The target is the chloroplast large ribosomal subunit protein uL22c from Phaeodactylum tricornutum.

Target sequence: MSNTQSVTAVAKYIRMSPHKIRRVLDQIRGRSYQEALMILEFLPYDAGGPIWQVIHSAAANAKHNSGLDKKKLIIDKVFADEGPKLKRIRPRAQGRAYKILKPTCHITVVMKAID

Starting nanobody, numbered sequentially along the chain: EVQLVESGGGLVQAGDSLRLSCTASGRTSSIFSMAWFRQAPGKEREFVSVINLRVRSIDYADSVRGRFSISADSAKNTVYLQMNSLKPEDTAVYYCAVATRPLGLELYLPEAYDHWGQGTQVTVSS

The two are predicted to dock like this:
Amino acid sequence: MSNTQSVTAVAKYIRMSPHKIRRVLDQIRGRSYQEALMILEFLPYDAGGPIWQVIHSAAANAKHNSGLDKKKLIIDKVFADEGPKLKRIRPRAQGRAYKILKPTCHITVVMKAID
Amino acid sequence: EVQLVESGGGLVQAGDSLRLSCTASGRTSSIFSMAWFRQAPGKEREFVSVINLRVRSIDYADSVRGRFSISADSAKNTVYLQMNSLKPEDTAVYYCAVATRPLGLELYLPEAYDHWGQGTQVTVSS
Repeated sequence: MSNTQSVTAVAKYIRMSPHKIRRVLDQIRGRSYQEALMILEFLPYDAGGPIWQVIHSAAANAKHNSGLDKKKLIIDKVFADEGPKLKRIRPRAQGRAYKILKPTCHITVVMKAID
Repeated sequence: EVQLVESGGGLVQAGDSLRLSCTASGRTSSIFSMAWFRQAPGKEREFVSVINLRVRSIDYADSVRGRFSISADSAKNTVYLQMNSLKPEDTAVYYCAVATRPLGLELYLPEAYDHWGQGTQVTVSS
């Protein structure tokens, strides 16, 4: 019997490029929730923090709202979408100010419970 | 090896505040998380708070959430526990603990922590 419940979490406007986030998401796709937490804690990448927070909050909400066992959660789908770019004005370096664009992204994590 | 020294305990009145500190020395580069546990007489050690230094995350036991605050000063290898609105139920020996590996869901379990301090007594009278 397939009794699959899904939990989705989205973190929007993360001030980090989608490429940096995706590299870390690739390491946790298909892993158990426990394994994913440990991978994120171990890896020396700044993207680990935001992703950890998203999955941790989603798992806590799944337990609170639906009684799901965190030990049985699996990372089913993970992806990052490009968000709006943030404009920054840099001081004059060559006689005039110029703009730079800082990337943002939105992180989506879908977890499933397996009986 | 990692050595831990706690300080800041004492006797206070209900409603008062205390700030505990725990300083780590030795092989501090191996530290993943620093946590506070407490043990009241006749009870088992219970989780109070943790800071994960790698992902910079914080968690609290429900009984202290909103009243206690954990923070770290990485330059000094020190973690602090600010305890506000203290109640007699908070009376316990408070222990600092260190994990030298990723914990995931095991962060609440005393047995997951590798190194412990000697403890500092906090007593809250009515």

All structures and effects on binding described here were computed by a predictive model, not measured.

## Step 1: L105Y

Substituting tyrosine for the nanobody's L105, in CDR3, made the modelled interaction stronger. The leucine had rested against the target's Y33, Q34, L37, K70 and K71, with a backbone hydrogen bond to Q34, and tyrosine kept all of these contacts. The gain therefore probably came from a better fit to the same patch, since a broad ring can cover more of the nonpolar surface offered by a tyrosine, a leucine and the stems of lysines. This variant became the template, the design on which further substitutions were made.

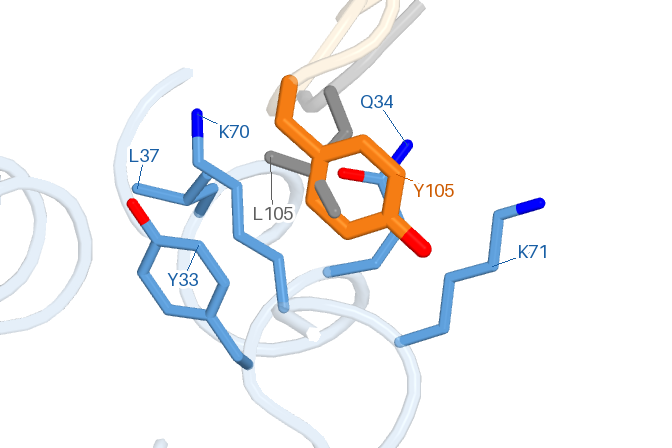
L105Y beside target residues Y33, Q34, L37, K70 and K71, with the old side chain in gray, the new one in orange and the target in blue. Throughout, dashed lines are the polar contacts of just the one model drawn; some don't hold up in repeat predictions, and the text doesn't count them.

## Step 2: L103F

With L103F, also in CDR3, predicted affinity fell sharply. In the template, the backbone of L103 formed hydrogen bonds to the target's Q34 and E41, whereas the variant could not be placed reliably on the target. Phenylalanine has the same backbone groups, so those bonds alone do not explain the loss. Its bulky ring may have disturbed the loop shape that presented them.

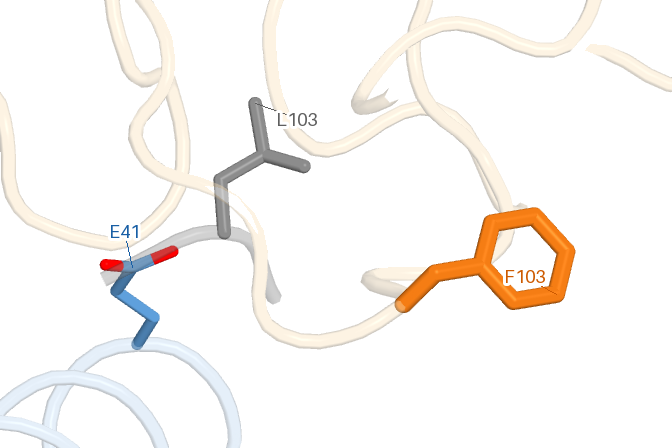
L103F near target E41, with the variant laid onto the template's pose.

## Step 3: P102Q

The CDR3 substitution P102Q came out far behind in the prediction. Proline had nestled against the target's M38, E41 and F42, and with glutamine the model settled on no dependable arrangement. Proline both restricts the backbone and offers a compact nonpolar surface, well suited to methionine and phenylalanine. A flexible, polar side chain plausibly gave up both advantages.

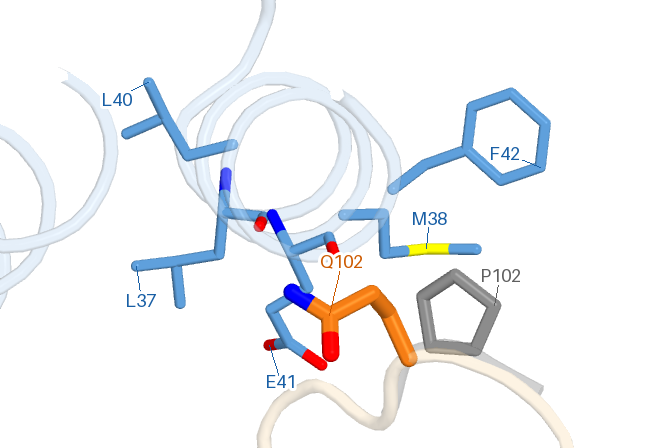
P102Q overlaid on the template's pose, among target residues L37, M38, L40, E41 and F42.

## Step 4: L103G

Removing a CDR3 side chain through L103G was expected to reduce affinity greatly. The backbone bonds from L103 to the target's Q34 and E41 could no longer be assessed, because the docking became uncertain. Glycine can make such bonds but allows a loop much more freedom. Taken with the phenylalanine result, this suggested that a medium-sized side chain helps hold the loop in shape.

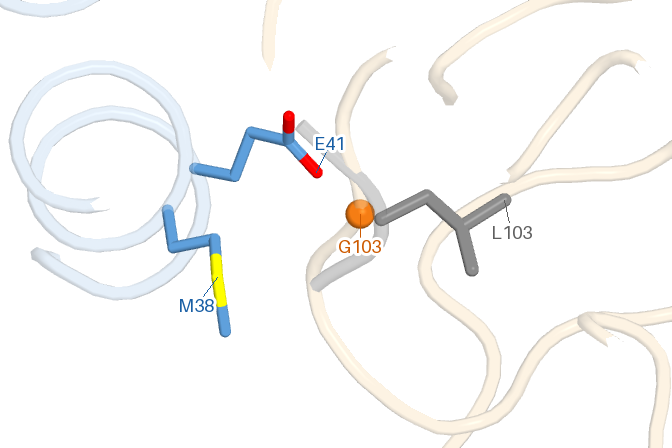
L103G near target M38 and E41, shown on the template's pose.

## Step 5: Y105K

The modelled interaction became much weaker when CDR3 carried Y105K. Tyrosine had covered the target patch running from Y33, Q34 and L37 to K70 and K71, but the lysine variant had no trustworthy placement. Lysine is slimmer than a ring and would bring a positive charge close to the target's lysines, so poorer packing and repulsion may both have contributed.

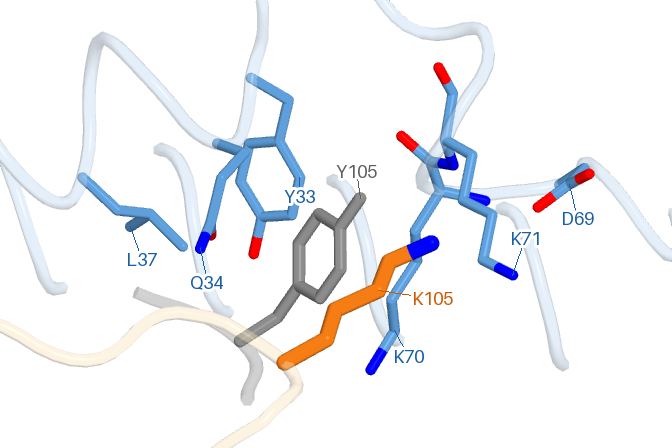
Y105K superimposed on the template's pose, with target residues Y33, Q34, L37, D69, K70 and K71.

## Step 6: Y105P

Y105P, at the same CDR3 position, lowered predicted affinity steeply. The template's tyrosine combined side-chain packing with a backbone hydrogen bond to the target's Q34, and with proline the model was unsure where the nanobody belonged. Proline is probably too short to span the patch. It also lacks a backbone NH and limits the local conformation, either of which could upset the hydrogen bonding.

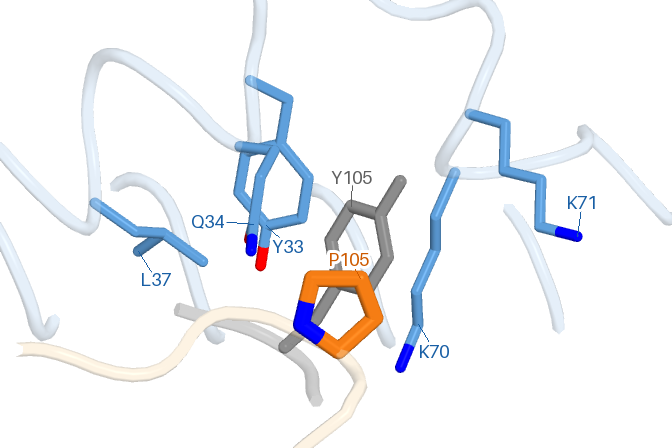
Y105P placed in the template's pose, facing target Y33, Q34, L37, K70 and K71.

## Step 7: D59S

In CDR2, D59S left the design far behind the template in the prediction. The aspartate had only grazed the target's H56, yet the serine variant yielded no reliable complex. So slight a contact does not account for so large an effect. Aspartate may have supported the nanobody's own structure, or its negative charge may have suited this lysine- and arginine-rich target.

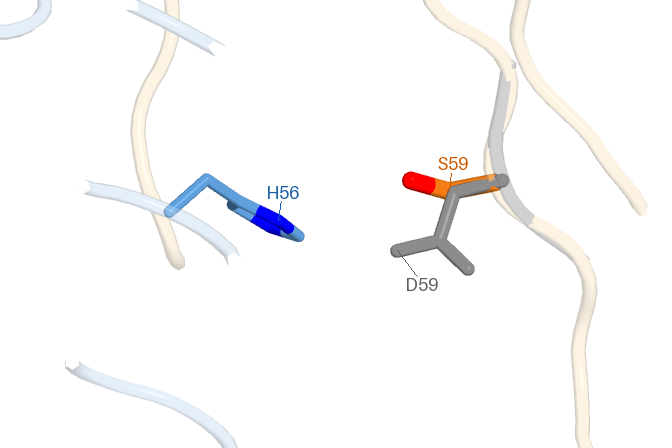
D59S near target H56, with the variant overlaid on the template's pose.

## Step 8: R54M

Predicted affinity dropped a long way with the CDR2 substitution R54M. Arginine had lain against the target's E41, and its replacement left the binding geometry unresolved. Methionine keeps a long, flexible chain but has no charge. A reasonable inference is that a positive group beside the glutamate mattered, although the modelled contact was packing rather than a defined salt bridge.

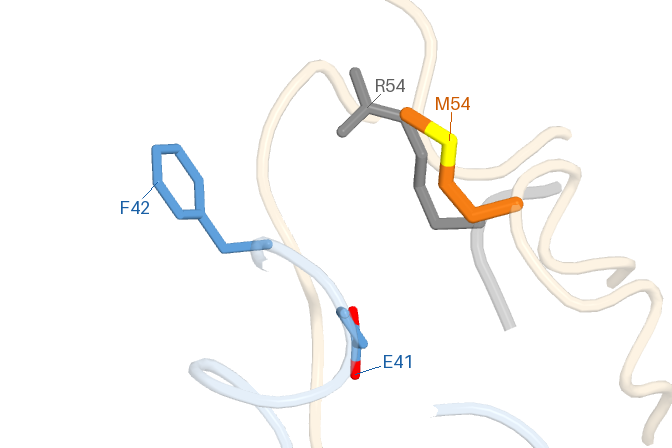
R54M beside target E41 and F42, drawn on the template's pose.

## Step 9: Y105R

Placing arginine in CDR3 through Y105R made the modelled interaction far weaker. No convincing pose replaced the tyrosine's contacts with the target's Y33, Q34, L37, K70 and K71. Arginine is large and has a flat end group, but it is positively charged, like the lysine tried earlier. Across the variants at this position, the patch seemed to prefer an uncharged side chain with substantial reach and nonpolar surface.

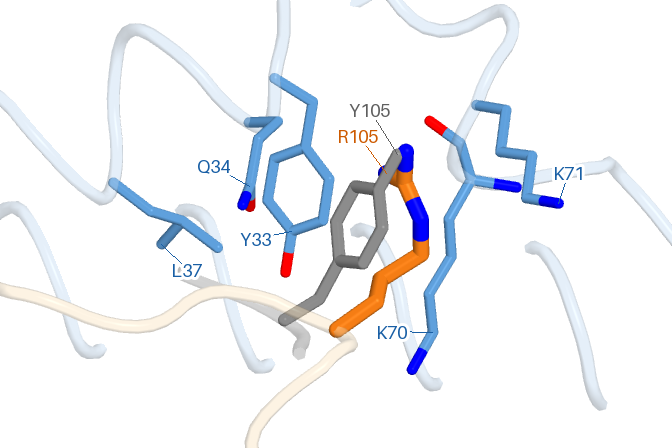
Y105R laid onto the template's pose, next to target Y33, Q34, L37, K70 and K71.

## Step 10: S57D

The CDR2 substitution S57D was expected to reduce affinity markedly. Serine had sat against the target's W52, whereas the aspartate variant could not be docked with confidence. A carboxylate is costly to strip of water, and the largely nonpolar surface of a tryptophan would probably offer little in return.

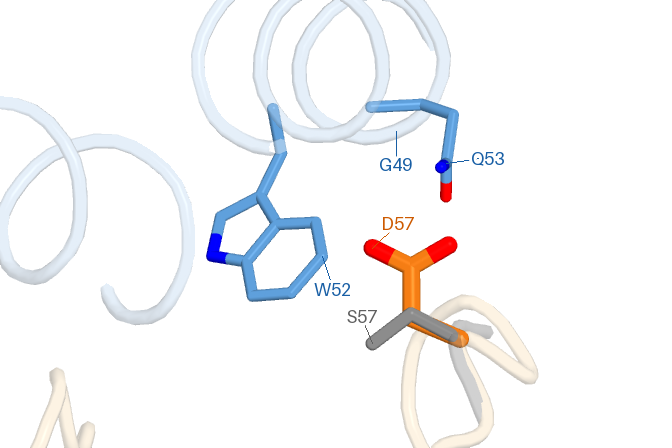
S57D in the template's pose, close to target G49, W52 and Q53.

## Step 11: P102Y

With P102Y in CDR3, the design came out well behind in the prediction. The proline's contacts with the target's M38, E41 and F42 gave way to an uncertain placement. An aromatic ring might seem a good partner for methionine and phenylalanine, but tyrosine is much larger than proline and does not restrain the backbone in the same way. Either difference could have displaced the loop.

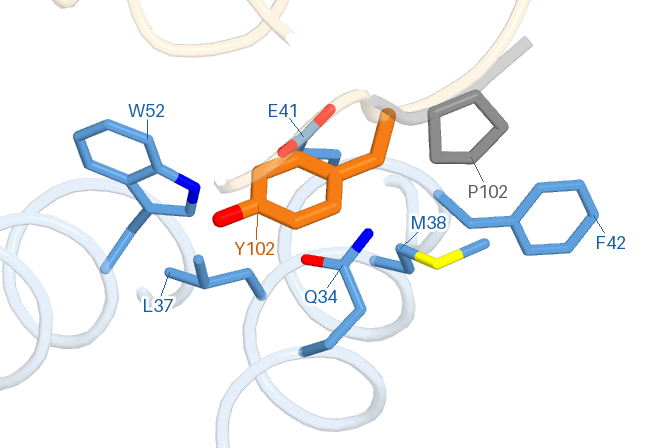
P102Y superimposed on the template's pose, with nearby target residues including M38, E41, F42 and W52.

## Step 12: S57F

Predicted affinity rose with S57F in CDR2. Serine had contacted only the target's W52, while phenylalanine reached both W52 and H56. An uncharged ring suits these aromatic neighbours, which may explain why it fared so differently from aspartate.

The surrounding interface also shifted. The nanobody's V55 and R56 gained backbone hydrogen bonds to the target's Q53, and its Y108 came to rest against the target's H56. Meanwhile, nanobody N52 lost its packing against target E41, and Y105 lost contact with target K71. The benefit may thus have reflected a reseating of the loops as well as the ring itself. This variant, carrying L105Y and S57F, became the template.

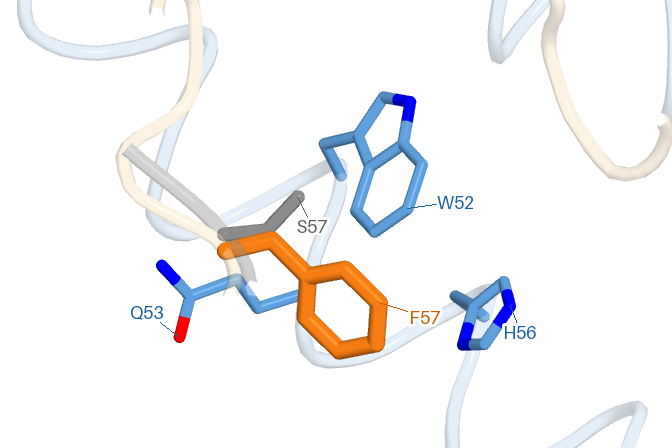
S57F beside target W52, Q53 and H56.

## Step 13: P102D

The modelled interaction weakened drastically with the CDR3 substitution P102D. In the updated template, proline lay against the target's M38 and E41, but no credible complex emerged with aspartate. Besides releasing the backbone restraint, this substitution would put a negative charge next to a glutamate and a nonpolar methionine, a poor match for both.

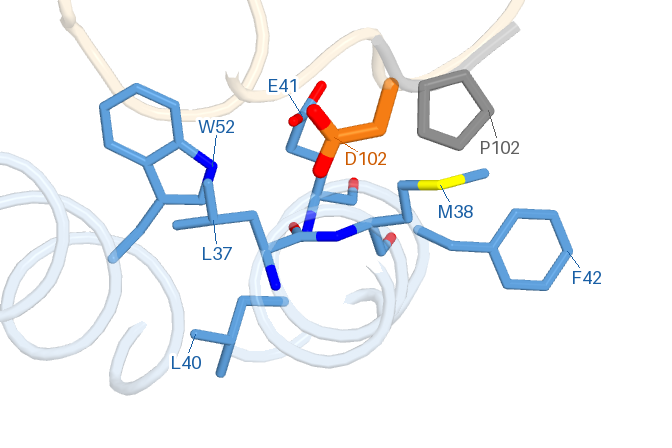
P102D overlaid on the template's pose, with target residues including L37, M38, E41 and F42.

## Step 14: E106W

E106W, in CDR3, left predicted affinity essentially unchanged. Glutamate had only brushed the target's Q34, and tryptophan made fuller contact with it, but the nanobody's Y108 no longer packed against the target's H56. The gain and loss may have offset each other, or neither may have mattered much. The template kept E106.

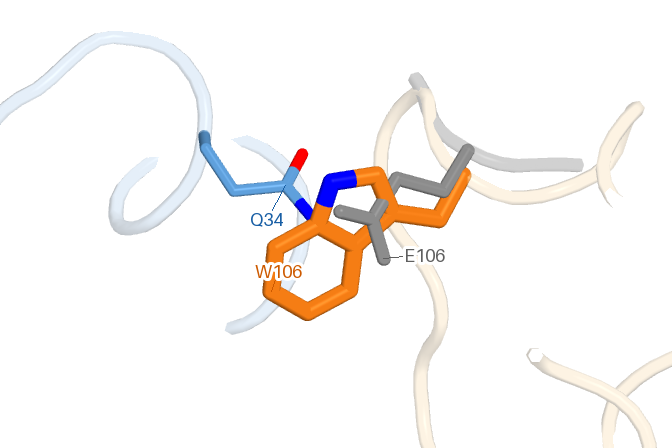
E106W next to target Q34.

## Step 15: G104D

Introducing G104D into CDR3 was expected to cut affinity severely. Glycine had formed a backbone hydrogen bond to the target's E41, and the aspartate variant's position on the target was doubtful. Having no side chain, glycine lets a backbone approach closely and adopt unusual turns. Aspartate would add both bulk and a like charge beside E41, and this one substitution could not separate those effects.

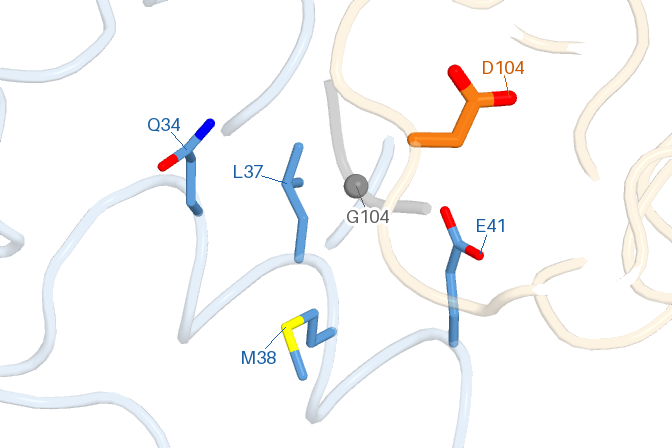
G104D among target residues Q34, L37, M38 and E41.

## Step 16: P102I

Predicted affinity fell heavily with P102I in CDR3. Proline had fitted against the target's M38 and E41, while isoleucine gave no well-defined binding mode. Isoleucine is nonpolar, so hydrophobicity alone was evidently not enough. With polar, aromatic, acidic and aliphatic replacements all far behind, the likeliest common explanation was a need for proline's compact ring and backbone restraint.

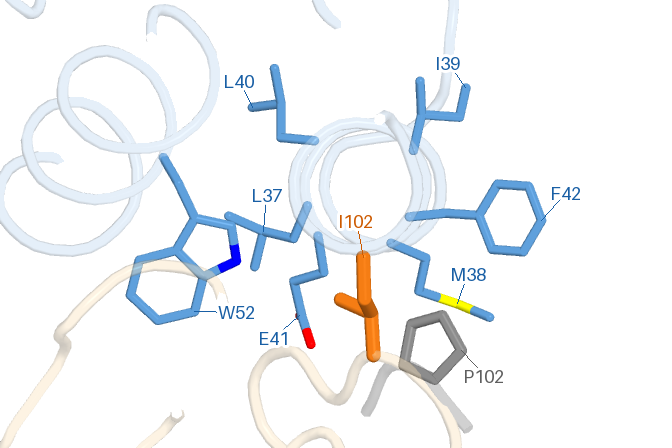
P102I laid onto the template's pose, with surrounding target residues including M38, E41, F42 and W52.

## Step 17: L103I

The CDR3 substitution L103I came out about level with the template in the prediction. Isoleucine preserved the backbone hydrogen bonds to the target's Q34 and E41, although the nanobody's Y108 again lost its packing against target H56. Set beside phenylalanine and glycine, this supported the idea that a medium-sized aliphatic side chain maintains the loop's shape. The template kept L103.

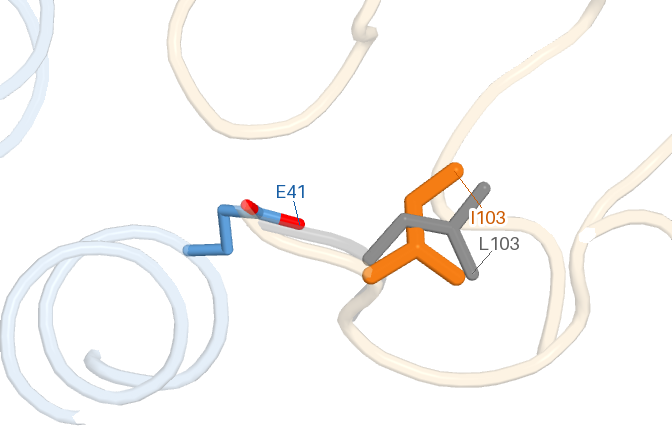
L103I near target E41.

## The resulting design

The best design carried S57F and L105Y. It came out far ahead of the starting nanobody in the prediction, and its interface was modelled with confidence.

Final sequence: EVQLVESGGGLVQAGDSLRLSCTASGRTSSIFSMAWFRQAPGKEREFVSVINLRVRFIDYADSVRGRFSISADSAKNTVYLQMNSLKPEDTAVYYCAVATRPLGYELYLPEAYDHWGQGTQVTVSS

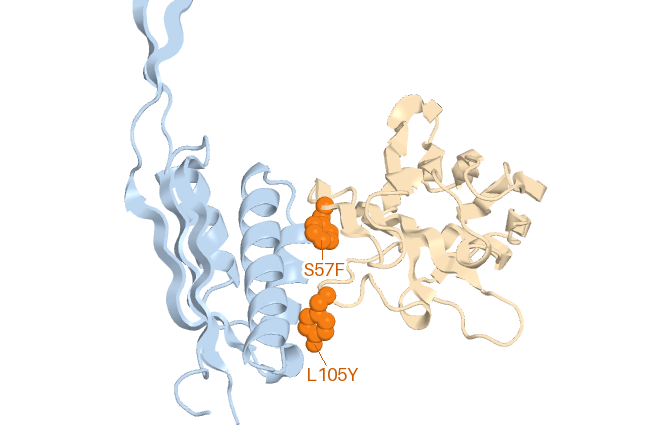
The whole final complex, with the target in pale blue, the nanobody in pale orange and the side chains that differ from the start as orange spheres.

## What the predictions favor against this target

The predictions favor a binder that surrounds E41 on the target's helical surface. In the final model, this glutamate formed hydrogen bonds with the nanobody's N52 and the backbones of L103 and G104, while F32, R54, V55 and P102 lay against it. The preferred CDR3 had proline at 102, leucine or isoleucine at 103 and glycine at 104, probably to hold its backbone in place against the target's Q34 and E41.

On either side, the predictions favor aromatic side chains. The nanobody's Y105 covered the target's Y33, Q34, L37 and K70, while its F57 met the target's W52 and H56, supported by CDR2 backbone bonds to target Q53. The nanobody's Y108 also packed against and hydrogen-bonded to H56, though losing that packing made little predicted difference. Position 106 accepted tryptophan without a predicted benefit.

The predictions argue against replacing the nanobody's P102, against glycine or phenylalanine at 103, against aspartate at 57 or 104, and against a positive charge or proline at 105. They also favor retaining the charged R54 and D59, although each was tested with only one replacement and the role of D59 remained unexplained.